# Antibody Fv variants against a bacterial TusA-related sulfurtransferase

A cysteine in a loop just ahead of a helix marks this site on the target, a bacterial TusA-related sulfurtransferase. Every structure and outcome here is a model's prediction, not an experimental result.

Target: MAVKFEQTGDGAYSLDVRGYSCPHPQMYTKKALEKMAAGDVLTLQFDNPSSGESILAMCESSGNELIDRADGSDGSTWKIQKA

Starting Fv: VH: EVQLVESGGGLIQPGGSLRLSCAASGLTVSENSFSWVRQAPGKGLEWVSVIFDEEIISYADSVKGRFTISRDNSKNTLYLQMNSLRAEDTAVYYCARLGQPIYSWGQGTLVTVSS VL: DIQMTQSPSSLSASVGDRVTITCQASQDVYKALNWYQQKPGKAPKLLIYDATSLQTGVPSRFSGSGSGTDFTFTISSLQPEDIATYYCQQAQNLPLTFGQGTRLEIK

This is the structural model for those sequences.
Amino acid sequence: MAVKFEQTGDGAYSLDVRGYSCPHPQMYTKKALEKMAAGDVLTLQFDNPSSGESILAMCESSGNELIDRADGSDGSTWKIQKA
Amino acid sequence: EVQLVESGGGLIQPGGSLRLSCAASGLTVSENSFSWVRQAPGKGLEWVSVIFDEEIISYADSVKGRFTISRDNSKNTLYLQMNSLRAEDTAVYYCARLGQPIYSWGQGTLVTVSS
Amino acid sequence: DIQMTQSPSSLSASVGDRVTITCQASQDVYKALNWYQQKPGKAPKLLIYDATSLQTGVPSRFSGSGSGTDFTFTISSLQPEDIATYYCQQAQNLPLTFGQGTRLEIK
Repeated sequence: MAVKFEQTGDGAYSLDVRGYSCPHPQMYTKKALEKMAAGDVLTLQFDNPSSGESILAMCESSGNELIDRADGSDGSTWKIQKA
Repeated sequence: EVQLVESGGGLIQPGGSLRLSCAASGLTVSENSFSWVRQAPGKGLEWVSVIFDEEIISYADSVKGRFTISRDNSKNTLYLQMNSLRAEDTAVYYCARLGQPIYSWGQGTLVTVSS
Repeated sequence: DIQMTQSPSSLSASVGDRVTITCQASQDVYKALNWYQQKPGKAPKLLIYDATSLQTGVPSRFSGSGSGTDFTFTISSLQPEDIATYYCQQAQNLPLTFGQGTRLEIK
């Protein structure tokens, strides 16, 4: 299944990396954020529990901000604002 | 059933070129991520390259500028173009599937670089 | 680049023994750590992913633990078919890197 990165509105993007293990989710998230302008928001979906720690570390190191977080038993949906 | 079959290995002189192929069945190459991993005789595993898609490709420092990973989606095949080969590139080369719940490895193809 | 160091480089144990192999990363890899088994003359096989998760079809005597920089791979009761070299591999950052391997023999 291919990774799905889409623009969903003005300054809004989505990335679905459910079904993937490390390092896939953090690499695609990093790439998606690199394509976005400052202030744009990425809605990220992933379901590998270990990926959350890696993605959070990437956000902290790159200055991108985790602005919303919904974690459930079926996976997570996070919003990340491009710095 | 996922199957990865490497080919294209052989004996080559230093400075030569080879292209390795990894023919895939049971999966679609354009929808998956792949790595080349090599193992020199009697030695450990060494990562060579990864392709997640055409925009996210990376190489080990030891092969940067000499090796190119690519894929042909119409042939469902992954490639490793190896140029300017050196004796230290002598190894069995494996292709491996990444980024899915199941990692699959081919059986490997031997590349020997010797004068 | 993240260096991965395994200990020991080789070991010998008896059938039924508990076997422990450690892996240390030169920097934080969180839980992005995999373990592979390679039997002589064969391609590597994934056993453990994300530090602790058992790959489908892998016997329950294999386990992994740890996070951050220090990781442990355990065989709870060594079997004759476990003769192999074992590798850890970090999946946190590119380039992906392997430990140097641990060769396991049976007395």

Numbering is sequential along each chain. Binder residues carry VH or VL; all others are the target's. Initially, VL covers Cys22 and the helix around Ser54, while VH meets the helix running from His24 to Lys35.

## Variant 1

VL Leu96, in CDR-L3, only grazes Pro23. VL Leu96 to Tyr — predicted call: far worse. No reliable pose emerges, so crowding by the larger ring is only a guess. The starting design remains the running best.

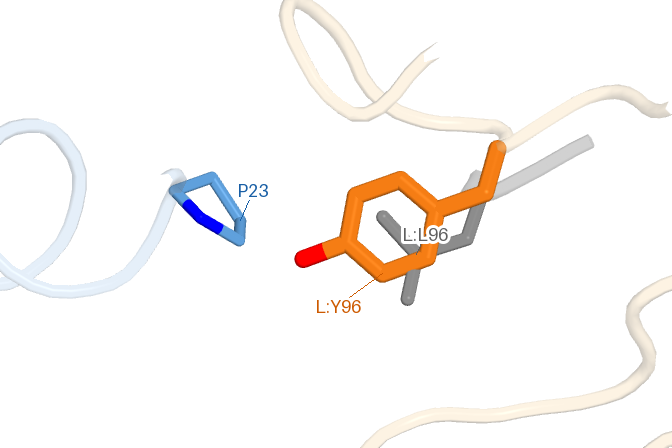
VL Leu96 to Tyr beside Pro23, with the old side chain gray, the new one orange and target residues blue. Dashes in these pictures mark polar contacts in a single prediction; a bond that most other predictions lack is treated as absent in the text.

## Variant 2

VH Ile56 to Ala, VH Pro101 to Leu and VL Leu94 to Val come together. The isoleucine lies against Tyr28 and Lys31, the proline brushes Gly19, and the leucine covers Met27. Our model estimates that binding hardly changes. VH Ala56 keeps only Lys31 and VL Val94 leaves Met27, while VL Leu96 settles onto Pro23, perhaps compensating.

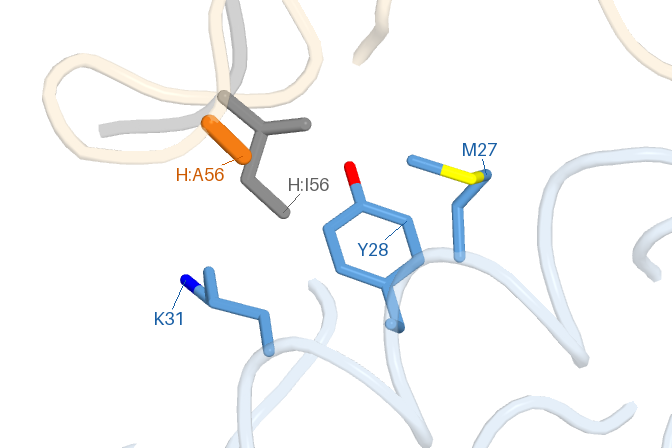
VH Ile56 to Ala with Met27, Tyr28 and Lys31.

## Variant 3

VH Gln100 rests on Tyr20, VH Tyr103 hydrogen-bonds to the Cys22 backbone, and VL Ser53 has no lasting contact. Carrying VH Gln100 to Ser, VH Tyr103 to Glu and VL Ser53 to Asn, the modelled complex appears about as stable as the running best. The Cys22 bond disappears, but the VH Ser100 backbone bonds to Ser21, suggesting an even trade.

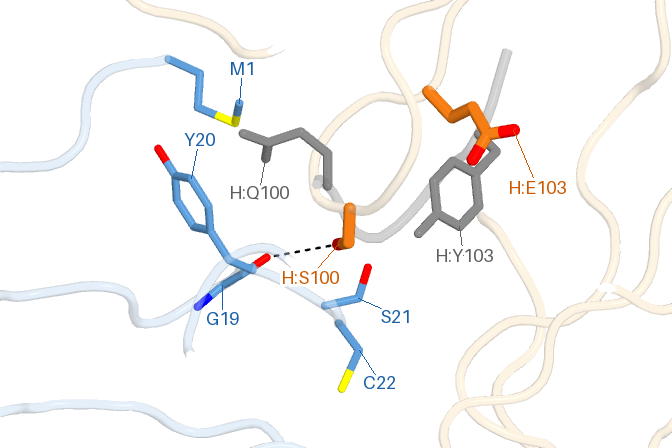
VH Gln100 to Ser and VH Tyr103 to Glu near Tyr20, Ser21 and Cys22.

## Variant 4

VH Phe52, in CDR-H2, spans Pro23, His24, Met27 and Tyr28. VH Phe52 to Leu — predicted call: no real difference. Leucine keeps all but Pro23, along with the backbone bond to Tyr28, so the ring seems dispensable.

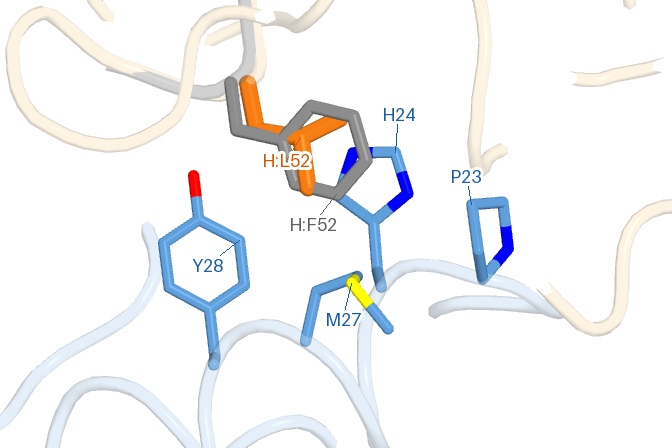
VH Phe52 to Leu among Pro23, His24, Met27 and Tyr28.

## Variant 5

The mutations are VH Ser33 to Thr, VH Asp53 to His and VH Pro101 to Asn. The serine hydrogen-bonds to His24; the others skim Tyr28 and Gly19, respectively. Our model estimates essentially unchanged binding. VH Thr33 replaces the His24 bond with packing, and the other two remain peripheral, which may explain the indifference.

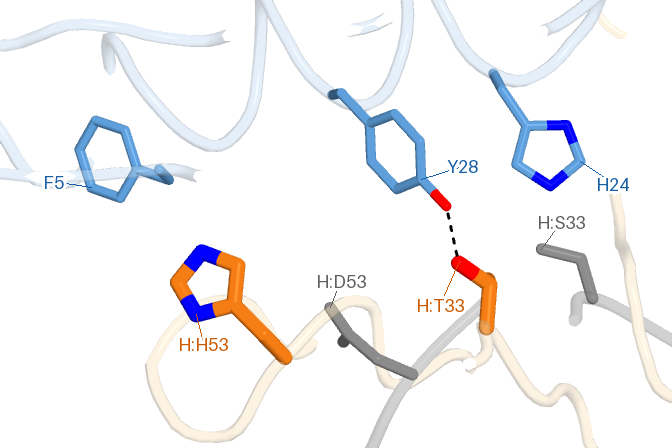
VH Ser33 to Thr and VH Asp53 to His near His24 and Tyr28.

## Variant 6

VH Gln100, in CDR-H3, leans on Tyr20. Carrying VH Gln100 to Gly, the predicted complex appears more stable than the running best, still the starting design, and replaces it. The glycine backbone hydrogen-bonds to His24, VH Leu98 packs against that histidine, and VL Asp50 gains a bond to Ser21. Removing the side chain probably lets the loop sit closer.

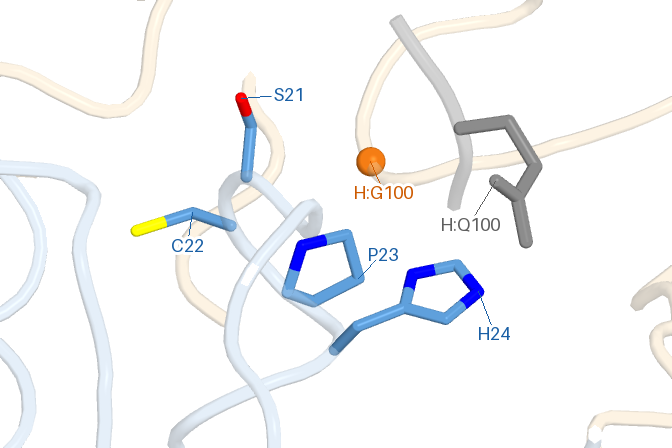
VH Gln100 to Gly near Ser21 through His24, with the old binder laid onto the new pose.

## Variant 7

VL Lys31, in CDR-L1, lightly touches Ser50 and Glu53. VL Lys31 to Leu — computed call: about the same. Leucine rests on Ser50, and the lost charge apparently matters little despite the nearby glutamate.

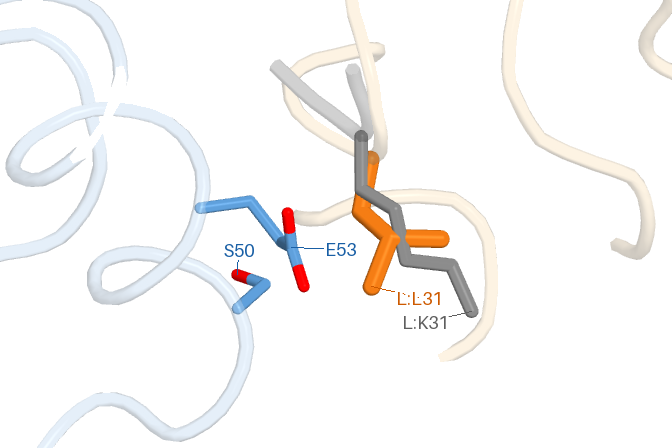
VL Lys31 to Leu beside Ser50 and Glu53.

## Variant 8

This variant combines VH Glu31 to Thr, VH Gly99 to Phe and VL Asp50 to Leu. The glutamate touches Met1, the glycine pairs backbones with Ser21, and the aspartate hydrogen-bonds to Ser21 and Asn48. Our model estimates greatly diminished binding and finds no dependable pose. Added bulk against the loop or lost polar bonds could be responsible, but neither is isolated.

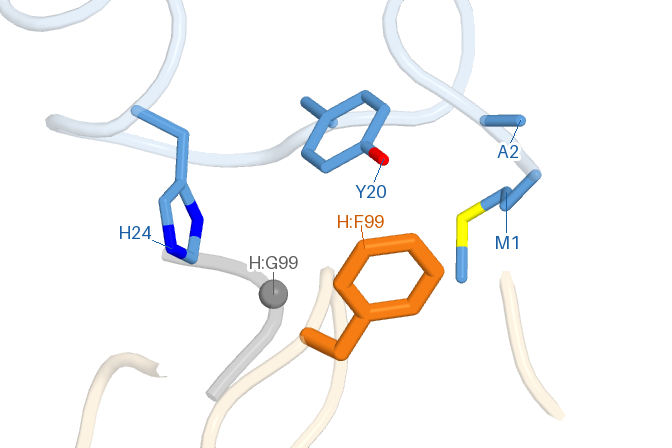
VH Gly99 to Phe with Met1, Ala2, Tyr20 and His24.

## Variant 9

VL Gln92, in CDR-L3, hydrogen-bonds to Ser54 and, through its backbone, to Gln26. With VL Gln92 to Phe, the modelled complex appears far more stable and becomes the running best. The ring lies on Glu53 and Ser54, while VL Tyr30 and VL Lys31 gain contacts with Ser50. Although polar, this helix surface seems to suit a broad, flat side chain.

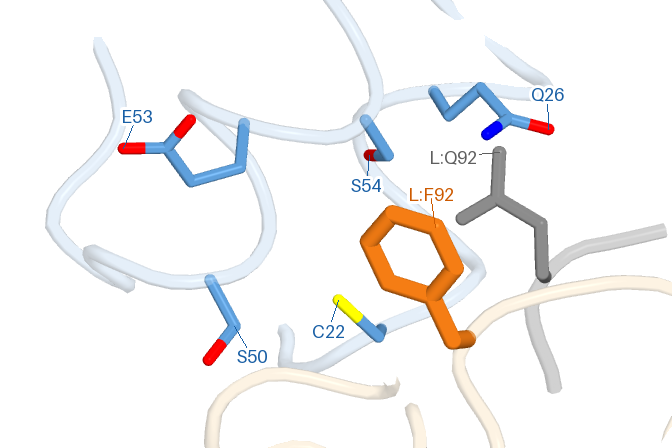
VL Gln92 to Phe with Gln26, Ser50, Glu53 and Ser54.

## Variant 10

VH Glu31 pairs backbones with Met1, VH Phe52 covers the patch around Met27, and the VH Gly100 backbone bonds to His24. VH Glu31 to Lys, VH Phe52 to Ile and VH Gly100 to Leu — predicted call: far worse. The lysine leaves Met1, the isoleucine lacks the backbone bond to Tyr28, and the leucine meets Tyr20 instead of His24. Bonds to Ser21 also vanish, suggesting a displaced CDR-H3, though no single mutation can be blamed.

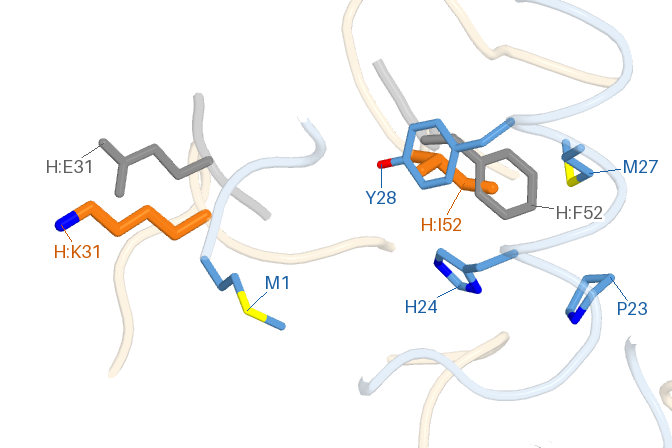
VH Phe52 to Ile and VH Glu31 to Lys with Met1, His24, Met27 and Tyr28.

## Variant 11

VH Leu98 to Phe enlarges a CDR-H3 side chain resting on His24. Our model estimates that this diminishes binding. The ring reaches Pro23 too, but VL Leu96 loses that proline, and the bonds from VH Gly99 to Ser21 and VH Ser33 to Tyr28 break. It probably displaces its neighbours.

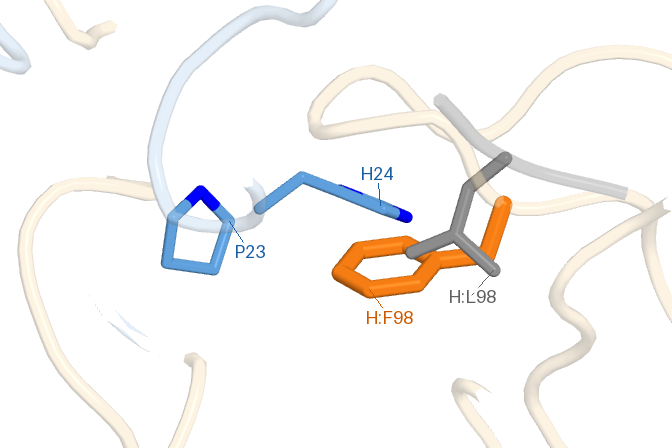
VH Leu98 to Phe beside Pro23 and His24.

## Variant 12

VH Val29 has no stable contact, VH Phe52 reaches from Pro23 to Tyr28, and VH Ile56 touches Met27, Tyr28 and Lys31. Carrying VH Val29 to Glu, VH Phe52 to Leu and VH Ile56 to Phe, the computed complex appears more stable, and all three carry forward.

The glutamate packs against Met1 and bonds to its backbone, the leucine retains Met27 and Tyr28, and the new ring covers Met27, Lys30 and Lys31. Methionine and lysine stems offer a plausible nonpolar bed for a ring. The leucine alone is neutral in variant 4, which hints at the other two without separating them.

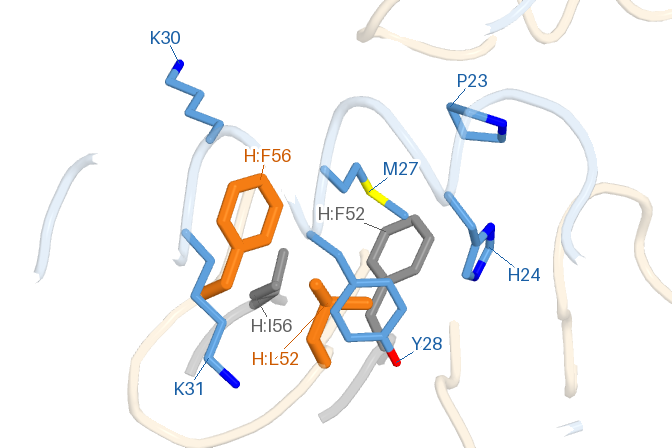
VH Phe52 to Leu and VH Ile56 to Phe with Met27, Tyr28, Lys30 and Lys31.

## Variant 13

VL Leu94, in CDR-L3, sits against Met27. VL Leu94 to Ile — predicted call: worse. Isoleucine also touches Met27, so the contacts do not explain the drop.

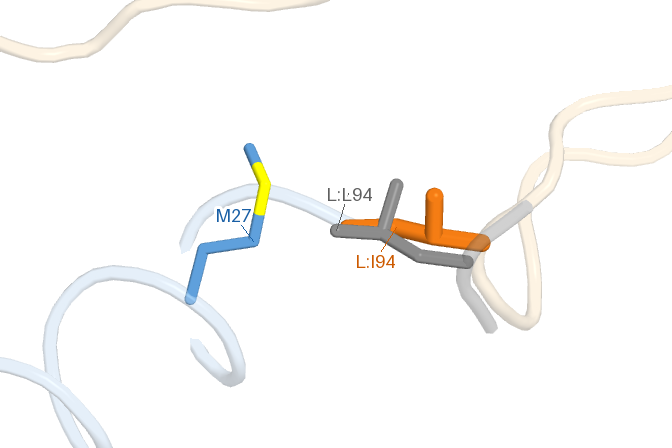
VL Leu94 to Ile beside Met27.

## Variant 14

VH Phe56 to Gln replaces the ring over Met27, Lys30 and Lys31 with an amide. Our model estimates much weaker binding. Glutamine trades Lys30 for Tyr28, the salt bridge from VH Asp53 to Lys31 disappears, and CDR-H1 loses contacts at Met1 and Val3. The ring may help hold VH in position along the helix.

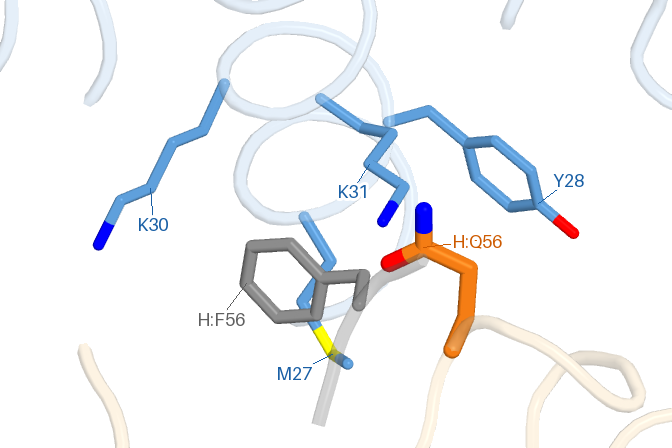
VH Phe56 to Gln with Met27, Tyr28, Lys30 and Lys31.

## Variant 15

VL Leu94 to Tyr puts a phenol at the Met27 contact. Carrying it, the predicted complex appears far less stable than the running best. Tyrosine adds packing against Pro23 and His24 and bonds to the histidine, yet VH Glu29 and VH Glu31 release Met1 and Val3. Local gains may come at the cost of shifting the target.

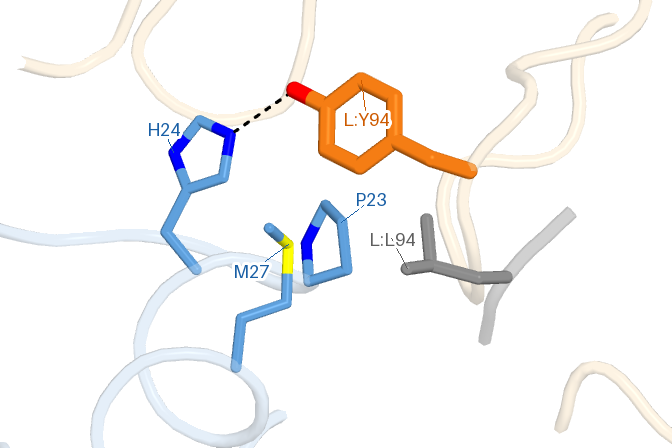
VL Leu94 to Tyr with Pro23, His24 and Met27.

## Variant 16

The running best still has VL Leu94 on Met27. VL Leu94 to Phe — computed call: far worse. The ring touches Pro23 and Met27, and the same N-terminal contacts vanish. This suggests that bulk, more than the hydroxyl, also accounts for the tyrosine result.

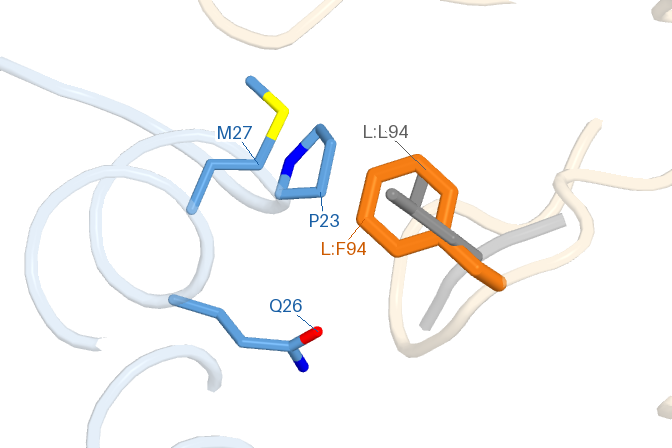
VL Leu94 to Phe with Pro23, Gln26 and Met27.

## Variant 17

VL Ala32 to Tyr, VL Asp50 to Asn and VL Phe92 to Gln alter the contacts with Cys22, with Ser21 and Asn48, and with Glu53 and Ser54, respectively. Our model estimates sharply reduced binding, with no trustworthy pose. Reversing variant 9 probably contributes, and tyrosine may crowd Cys22, but the effects cannot be separated.

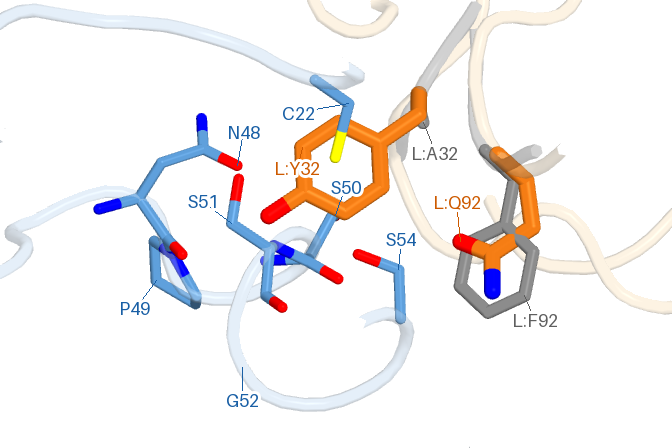
VL Ala32 to Tyr and VL Phe92 to Gln near Cys22, Ser50 and Ser54, with the variant laid onto the earlier design's pose.

## The overall best

Variant 12 is the overall best, with a confidently modelled interface and far better predicted binding than the start. It carries VH Val29 to Glu, VH Phe52 to Leu, VH Ile56 to Phe, VH Gln100 to Gly and VL Gln92 to Phe.

Final Fv: VH: EVQLVESGGGLIQPGGSLRLSCAASGLTESENSFSWVRQAPGKGLEWVSVILDEEFISYADSVKGRFTISRDNSKNTLYLQMNSLRAEDTAVYYCARLGGPIYSWGQGTLVTVSS VL: DIQMTQSPSSLSASVGDRVTITCQASQDVYKALNWYQQKPGKAPKLLIYDATSLQTGVPSRFSGSGSGTDFTFTISSLQPEDIATYYCQQAFNLPLTFGQGTRLEIK

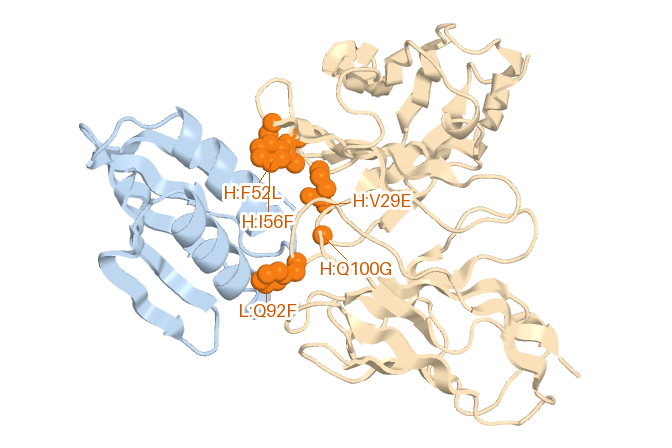
The final complex, with the target pale blue, the binder pale orange and side chains that differ from the start as orange spheres.

## What this target wants

At the cysteine loop, the predictions favor a close backbone approach, with VH Gly99 bonding to Ser21 and VH Gly100 to His24. Small VL Ala32 and polar VL Asp50 complete this patch, though neither is tested alone.

On the helices, they favor phenylalanine at VL 92, over Glu53 and Ser54, and at VH 56, over Met27, Lys30 and Lys31. Leucine suits VL 94 and VH 98, while VH 52 accepts leucine or phenylalanine. Acidic VH Asp53 and VH Glu55 pair with Lys31 and Lys35, and VH Glu29 reaches Met1, although their individual worth is unresolved.

The predictions disfavor aromatic rings at VL 94, VL 96 and VH 98, all near Pro23, as well as isoleucine at VL 94 and glutamine at VH 56. Bulk at VH 99 or VH 100 is suspect, though seen only in combinations. Extra local contacts tend not to help when they cost the hold on Ser21 or the target's N-terminus.